# Side-chain changes at a nanobody interface with a nucleotidyl transferase domain

An isoleucine on one of the target's helices, about a turn beyond a glutamate and an aspartate, was where the starting nanobody's CDR2 and CDR3 converged. The target was a polymerase nucleotidyl transferase domain-containing protein from Armatimonadetes bacterium CG07_land_8_20_14_0_80_59_28. All structures and binding effects described here were computed, not measured.

Target sequence: MTATEITTVAQRFRDALTENGISVSAIYLFGSHLNGVPHRGSDIDLCVVSKCLGDDDFEDMVIINQIGKKVAAEIEAFPVSEEESKAPLDPFIAHALSKGKRIL

Starting nanobody: QVQLQESGGGLEQAGDSLRLSCAASGLTSSTVIAGWFRQAPGKEREFVAYILLIVGITYYTNSVKGRFTISRDNAKNTVYLQMNSLKPEDTAVYYCARKEKYGGGTSPEEYAYWGQGTQVTVSS

Structure prediction before any mutation:
Amino acid sequence: MTATEITTVAQRFRDALTENGISVSAIYLFGSHLNGVPHRGSDIDLCVVSKCLGDDDFEDMVIINQIGKKVAAEIEAFPVSEEESKAPLDPFIAHALSKGKRIL
Amino acid sequence: QVQLQESGGGLEQAGDSLRLSCAASGLTSSTVIAGWFRQAPGKEREFVAYILLIVGITYYTNSVKGRFTISRDNAKNTVYLQMNSLKPEDTAVYYCARKEKYGGGTSPEEYAYWGQGTQVTVSS
Repeated sequence: MTATEITTVAQRFRDALTENGISVSAIYLFGSHLNGVPHRGSDIDLCVVSKCLGDDDFEDMVIINQIGKKVAAEIEAFPVSEEESKAPLDPFIAHALSKGKRIL
Repeated sequence: QVQLQESGGGLEQAGDSLRLSCAASGLTSSTVIAGWFRQAPGKEREFVAYILLIVGITYYTNSVKGRFTISRDNAKNTVYLQMNSLKPEDTAVYYCARKEKYGGGTSPEEYAYWGQGTQVTVSS
């Protein structure tokens, strides 16, 4: 996928999340589509920053990824609270936000 | 405002099935999540299942996965809980609830609108 196609998919994902009552503060792209030449079947790794997320990371992972599947099968989404986006405690999230690119 | 009314509770034997209904009226389009909770005597109200009303995505507590199914009929503003393979541990008053935003969907205190409850009793 091109950078334009990834941004379009992320916009559709944000719209689907918003429709279901999940406001979106930011979306960060990381992983293979950021750091390399993407190929067909590569996951689109996204951190979704939201005021509505962070109470239970497992529940949030299940819900936002099921919404993401309805938009594009390649989406792999990771929930991030606004508080954690400003001061990450989870090393995976910290790495994804520091090495990732905010695309929304 | 949203008003909710549960129905379909009753006395069942272990292994039986029962379907609960929750009819909604009022400003129902303002709500995005519908849930079922239950309360056994002497216990706190606990989460059973919820559904995202627009897309139909569901979430369940572990003890009911594979046995219970939450569904909705948006044309009738009605949410259902199909309860199969009932166990005595499922005995409780079942409440439906709705909320306007995502987040905390397993926590009863996060739901704005509640029904009055319907009793389900499962004997061995």

Numbering runs sequentially along each chain, without an antibody scheme. Each step modified the best design so far, called the template.

## Step 1: K101Q

Binder K101, in CDR3, only grazed target G21. With K101Q in place, predicted binding rose, and this became the template. The glutamine lay lightly against target G21, K51 and C52. Removing a positive charge near K51 may have eased repulsion.

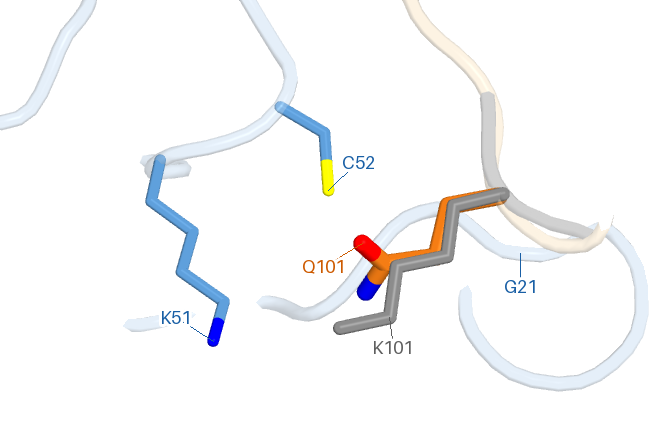
K101Q beside target G21, K51 and C52, with the old side chain gray, the new one orange and target residues blue. Each close-up shows one of several predicted models, with close polar atoms joined by dashes; the discussion ignores those that don't recur across predictions.

## Step 2: G105D

Binder G105, in CDR3, brushed target E59. G105D was a setback for predicted binding and was dropped. The aspartate sat near E59, probably repelling it, and binder L52 and Y59 lost their packing on target I63 and V62, respectively.

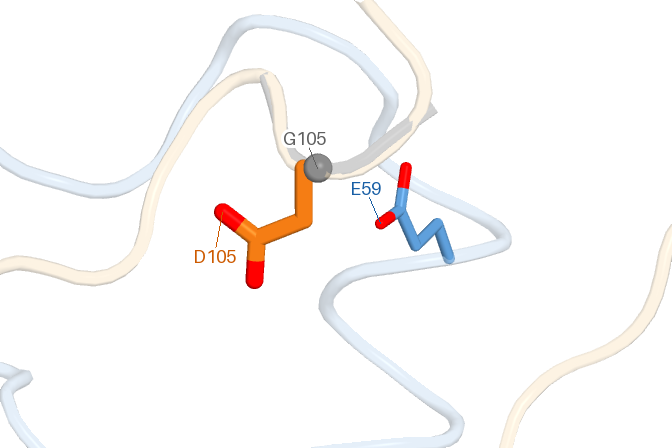
G105D beside target E59.

## Step 3: Y50G+I57R+Y59R+Y102F

In CDR2, binder Y50 hydrogen-bonded to target E59, and both it and binder Y59 packed on E59 and I63. Binder I57 rested on target Q66, I67 and K70. In CDR3, Y102 hydrogen-bonded to target D60, paired backbones with G21 and packed against I22, L53, D60 and I63.

Carrying Y50G+I57R+Y59R+Y102F, the binder greatly underperformed the template in predicted binding. No reliable pose emerged. Hydrogen-bonding hydroxyls and packing surface had gone together, so no single change could be blamed.

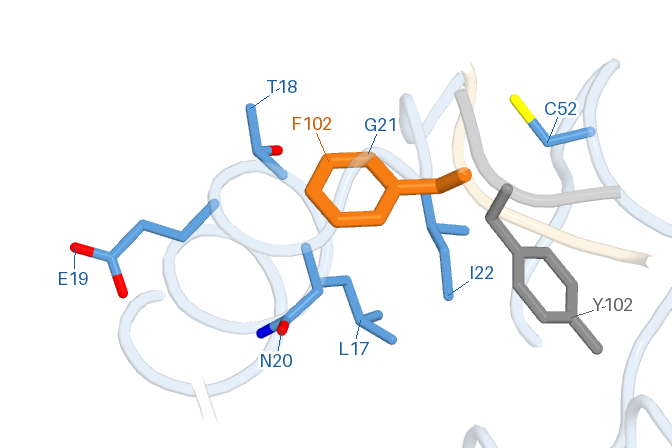
Y102F laid onto the template's pose, near target N20, G21, I22 and C52.

## Step 4: I54V

Binder I54, in CDR2, skimmed target E19 and N20. Tighter binding was computed for I54V, which joined the template. Valine kept the same faint contacts, so these did not explain the gain, though less bulk may have suited this edge.

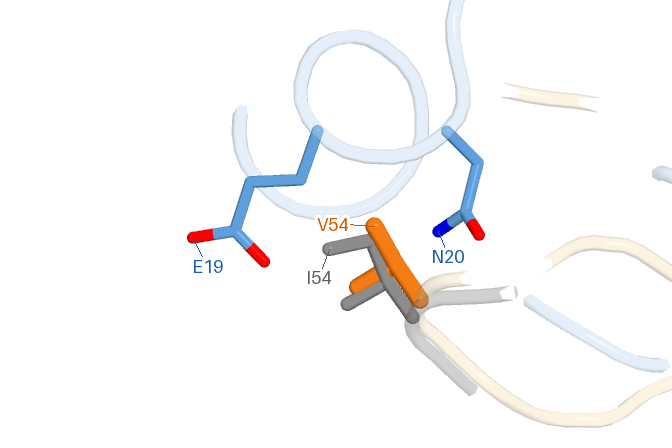
I54V beside target E19 and N20.

## Step 5: V54Y

Binder V54 made only glancing contact with target E19 and N20. The predicted effect of V54Y was strongly unfavorable, and valine stayed. The complex could not be modelled with confidence, perhaps because the ring was too large for the space.

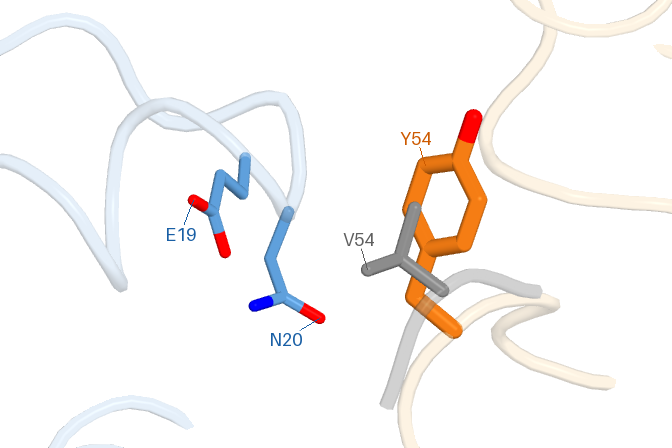
V54Y beside target E19 and N20.

## Step 6: Y102I

Binder Y102 lay against target I22, L53 and I63 while hydrogen-bonding to D60 and the G21 backbone. With Y102I in place, predicted binding fell sharply, and no dependable pose remained. Isoleucine was hydrophobic but presumably lacked the reach and polar tip to serve this spot.

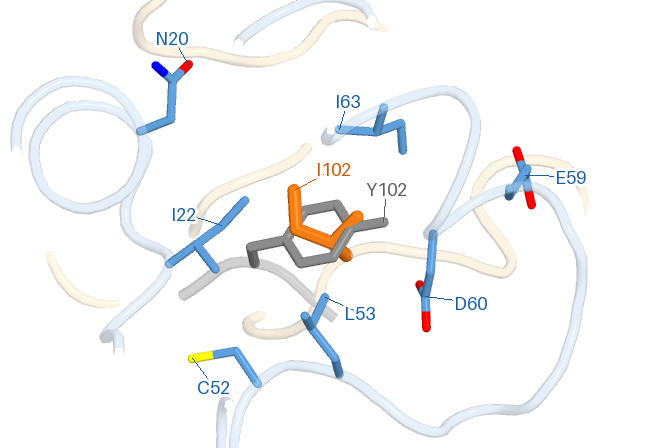
Y102I among target I22, L53, D60 and I63.

## Step 7: Y50K+L52Y+V54S+V55D

These positions all lay in CDR2. Binder Y50 engaged target E59 and I63, L52 packed on N20, I63 and I67, V54 grazed E19 and N20, and V55 rested on N20 and K70.

Y50K+L52Y+V54S+V55D was a major setback for predicted binding, leaving no trustworthy pose. Lysine near E59 and aspartate near K70 offered complementary charges, but these apparently could not offset the disturbed packing. The individual effects were not separable.

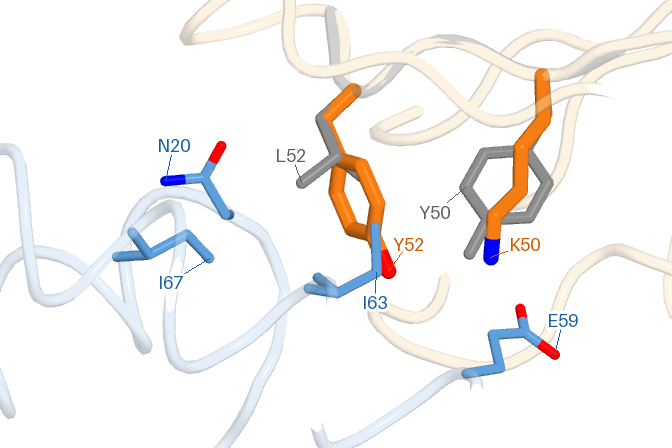
L52Y and Y50K laid onto the template's pose, near target N20, E59, I63 and I67.

## Step 8: V32L+Y50D+L52K+Y59L

Binder V32, in CDR1, packed on target N20 and G21. Binder Y50, L52 and Y59 together covered target N20, E59, V62, I63 and I67.

The binder carrying V32L+Y50D+L52K+Y59L fell far short of the template in predicted binding. It adopted a different pose: K52 hydrogen-bonded to the target's N20 backbone, L59 moved onto E19, N20 and G21, and L32 and D50 made no consistent contact. Bringing charges to hydrophobic I63, including an acid near E59, may have disfavored the original arrangement.

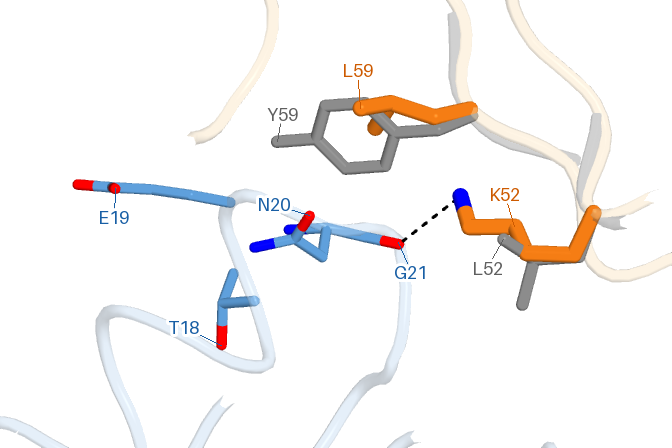
Y59L and L52K near target T18, E19, N20 and G21, with the old binder laid onto the new pose.

## Step 9: Y102D

Binder Y102 still bridged target G21, D60 and the hydrophobic residues around them. Much weaker binding was computed for Y102D, with no credible pose. Aspartate gave up the ring and would probably have put negative charge near D60.

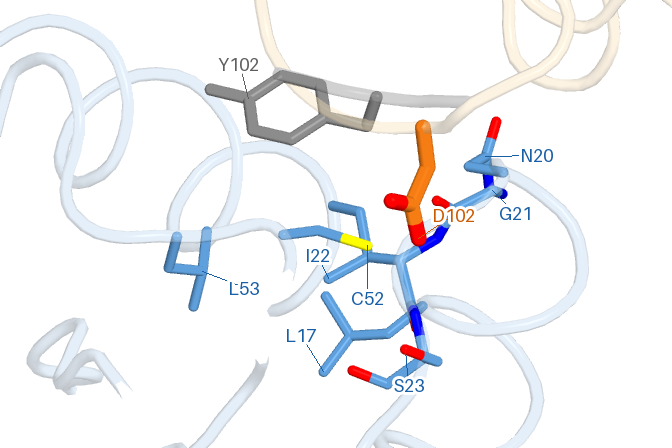
Y102D laid onto the template's pose, near target G21, I22, C52 and L53.

## Step 10: L52F+V54G+G104R+G105T

Binder L52 packed on target N20, I63 and I67. Binder V54 brushed target E19 and N20, while in CDR3, G104 and G105 skimmed D55 and E59, respectively.

The predicted effect of L52F+V54G+G104R+G105T was favorable, and all were carried forward. F52 packed on N20 and I63 but not I67, and R104 packed on D55. G54 grazed N20, T105 grazed E59, and binder V32 lost its packing on G21. Arginine plausibly suited the acidic surface, and glycine continued the trimming at 54, but no change could be credited alone.

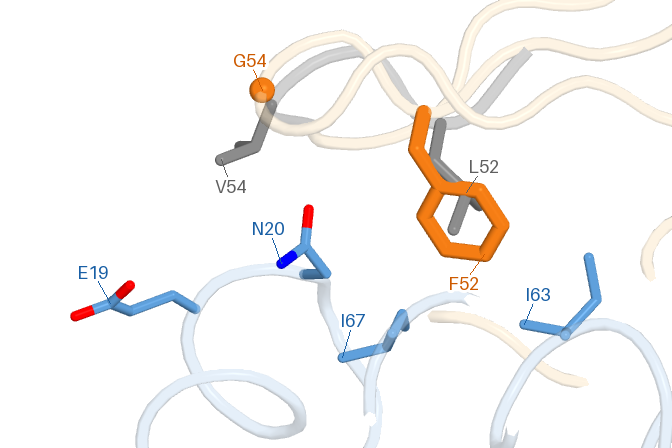
L52F and V54G beside target E19, N20, I63 and I67.

## Step 11: Y102M

Binder Y102 retained its hydrogen bonds to target G21 and D60 and its packing on I22, L53 and I63. With Y102M in place, predicted binding dropped steeply and the pose became uncertain. Methionine had length but neither ring nor hydroxyl, suggesting that hydrophobicity alone was insufficient.

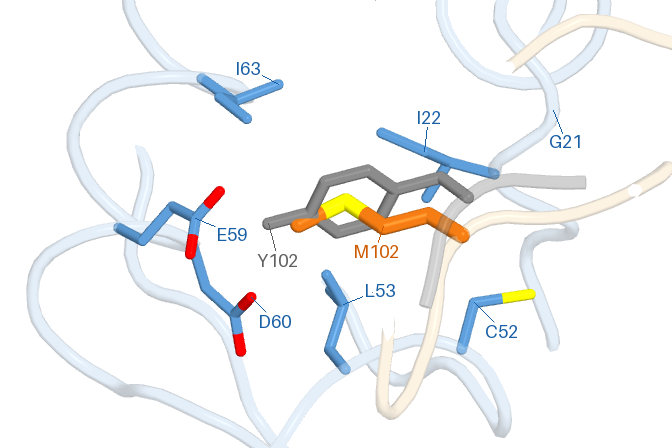
Y102M among target G21, I22, L53, D60 and I63.

## Step 12: F52Y

Binder F52 rested on target N20 and I63. F52Y was a severe setback for predicted binding, and no convincing pose was found. The added hydroxyl may have been crowded, or buried without a partner.

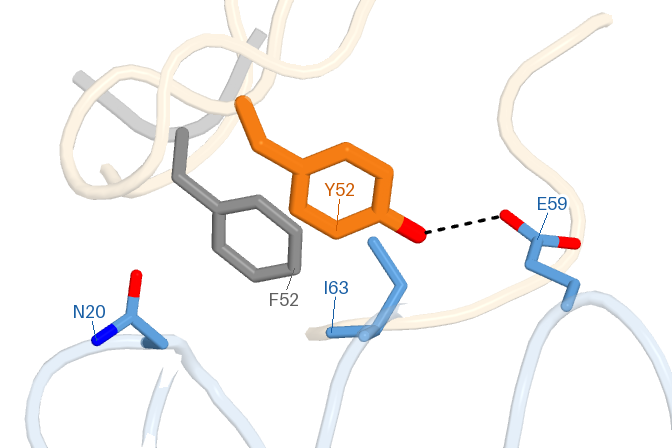
F52Y beside target N20, E59 and I63.

## Step 13: T105I

Binder T105 lightly touched target E59. Carrying T105I, the binder underperformed the template in predicted binding, so threonine stayed.

Isoleucine packed on E59, binder V32 regained G21, and Y102 added a hydrogen bond to the target's D60 backbone. However, binder Y50 lost its hydrogen bond to E59 and its packing on E59 and I63. The bulkier residue seemed to have displaced a more valuable interaction.

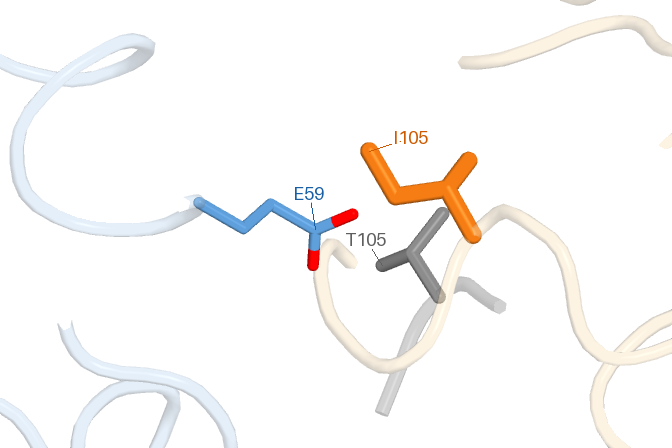
T105I beside target E59.

## Step 14: V32T+G54S+Y59F+G103V

Binder V32 packed on target N20, which G54 grazed. Binder Y59 packed on target E59, and G103, in CDR3, brushed C52.

Weaker binding was computed for V32T+G54S+Y59F+G103V, and the set was dropped. F59 kept its contact with E59 and V103 packed on C52, but T32 and S54 only skimmed the region around E19 and N20. Looser packing at 32 was one possible cause.

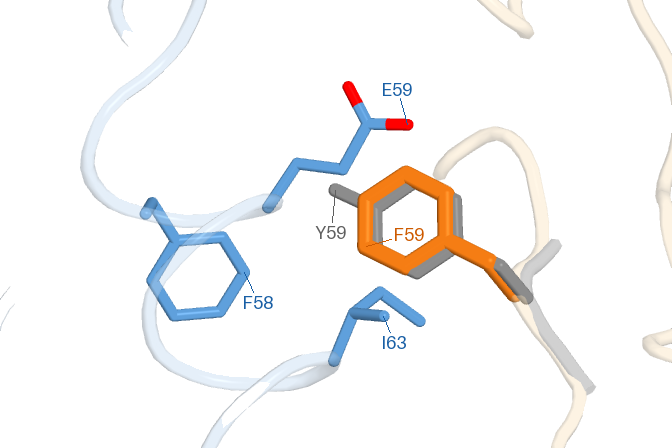
Y59F beside target F58, E59 and I63.

## Step 15: V55H

Binder V55 packed on target N20 and K70, and its backbone hydrogen-bonded to N20. The predicted effect of V55H was strongly unfavorable. Histidine still packed on both residues and hydrogen-bonded to N20, so the contacts did not account for the loss. Its larger, polar ring may have fitted less well.

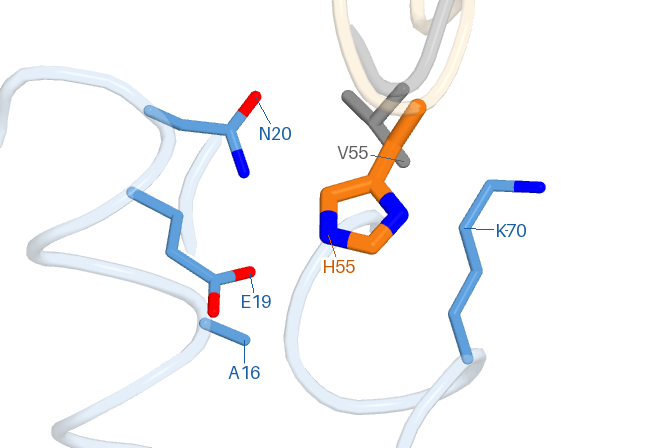
V55H beside target A16, E19, N20 and K70.

## Step 16: Q101H

Binder Q101 barely reached target G21. With Q101H in place, predicted binding stayed about level, and glutamine was retained. Histidine also grazed G21 and is usually uncharged, consistent with the charge explanation from step 1.

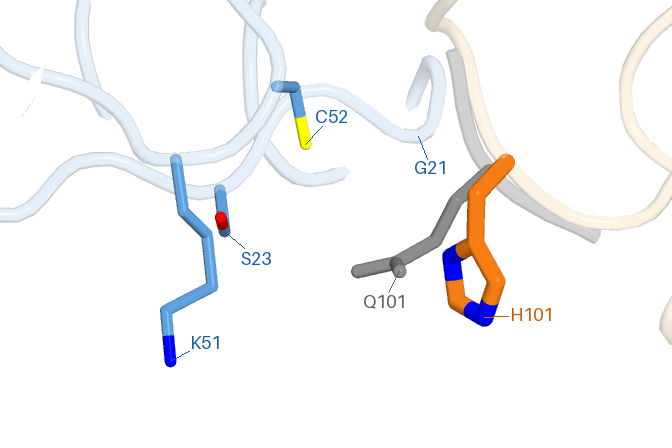
Q101H near target G21, S23, K51 and C52.

## The final design

The best design came from step 10 and carried L52F+I54G+K101Q+G104R+G105T relative to the start. Its predicted binding was far better than the starting nanobody's, and its interface was modelled with confidence.

Final nanobody: QVQLQESGGGLEQAGDSLRLSCAASGLTSSTVIAGWFRQAPGKEREFVAYIFLGVGITYYTNSVKGRFTISRDNAKNTVYLQMNSLKPEDTAVYYCARKEQYGRTTSPEEYAYWGQGTQVTVSS

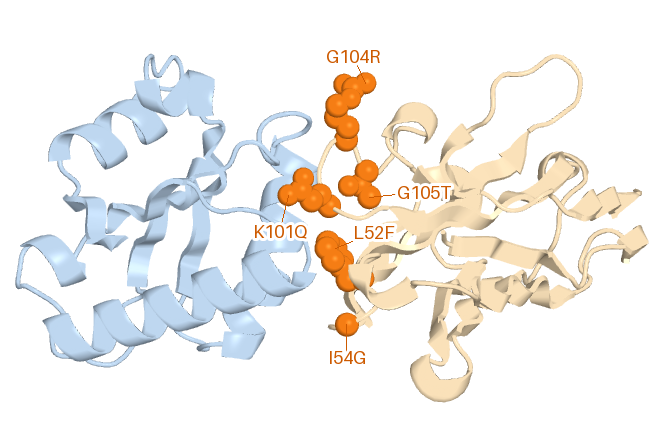
The final complex, with the target pale blue, the binder pale orange and side chains that differ from the start as orange spheres.

## What this target wants

The predictions favored tyrosine at binder position 102, packing against target I22, L53 and I63 and hydrogen-bonding to D60. Isoleucine, aspartate and methionine each cost heavily there. In CDR2, they favored Y50 against target E59 and I63, a hydrophobic residue without a hydroxyl at 52, and valine over histidine at 55. Binder V32, I57 and Y59 completed the modelled interface, though none was tested alone.

At the edges, the predictions favored a small residue at 54 and an uncharged one at 101. R104 beside target D55 and T105 beside E59 belonged to the best design, but their benefit was seen only as part of a group. The things to avoid were a large ring at 54, an acid or a bulky hydrophobe at 105, and wholesale replacement of CDR2's packing residues with charged ones.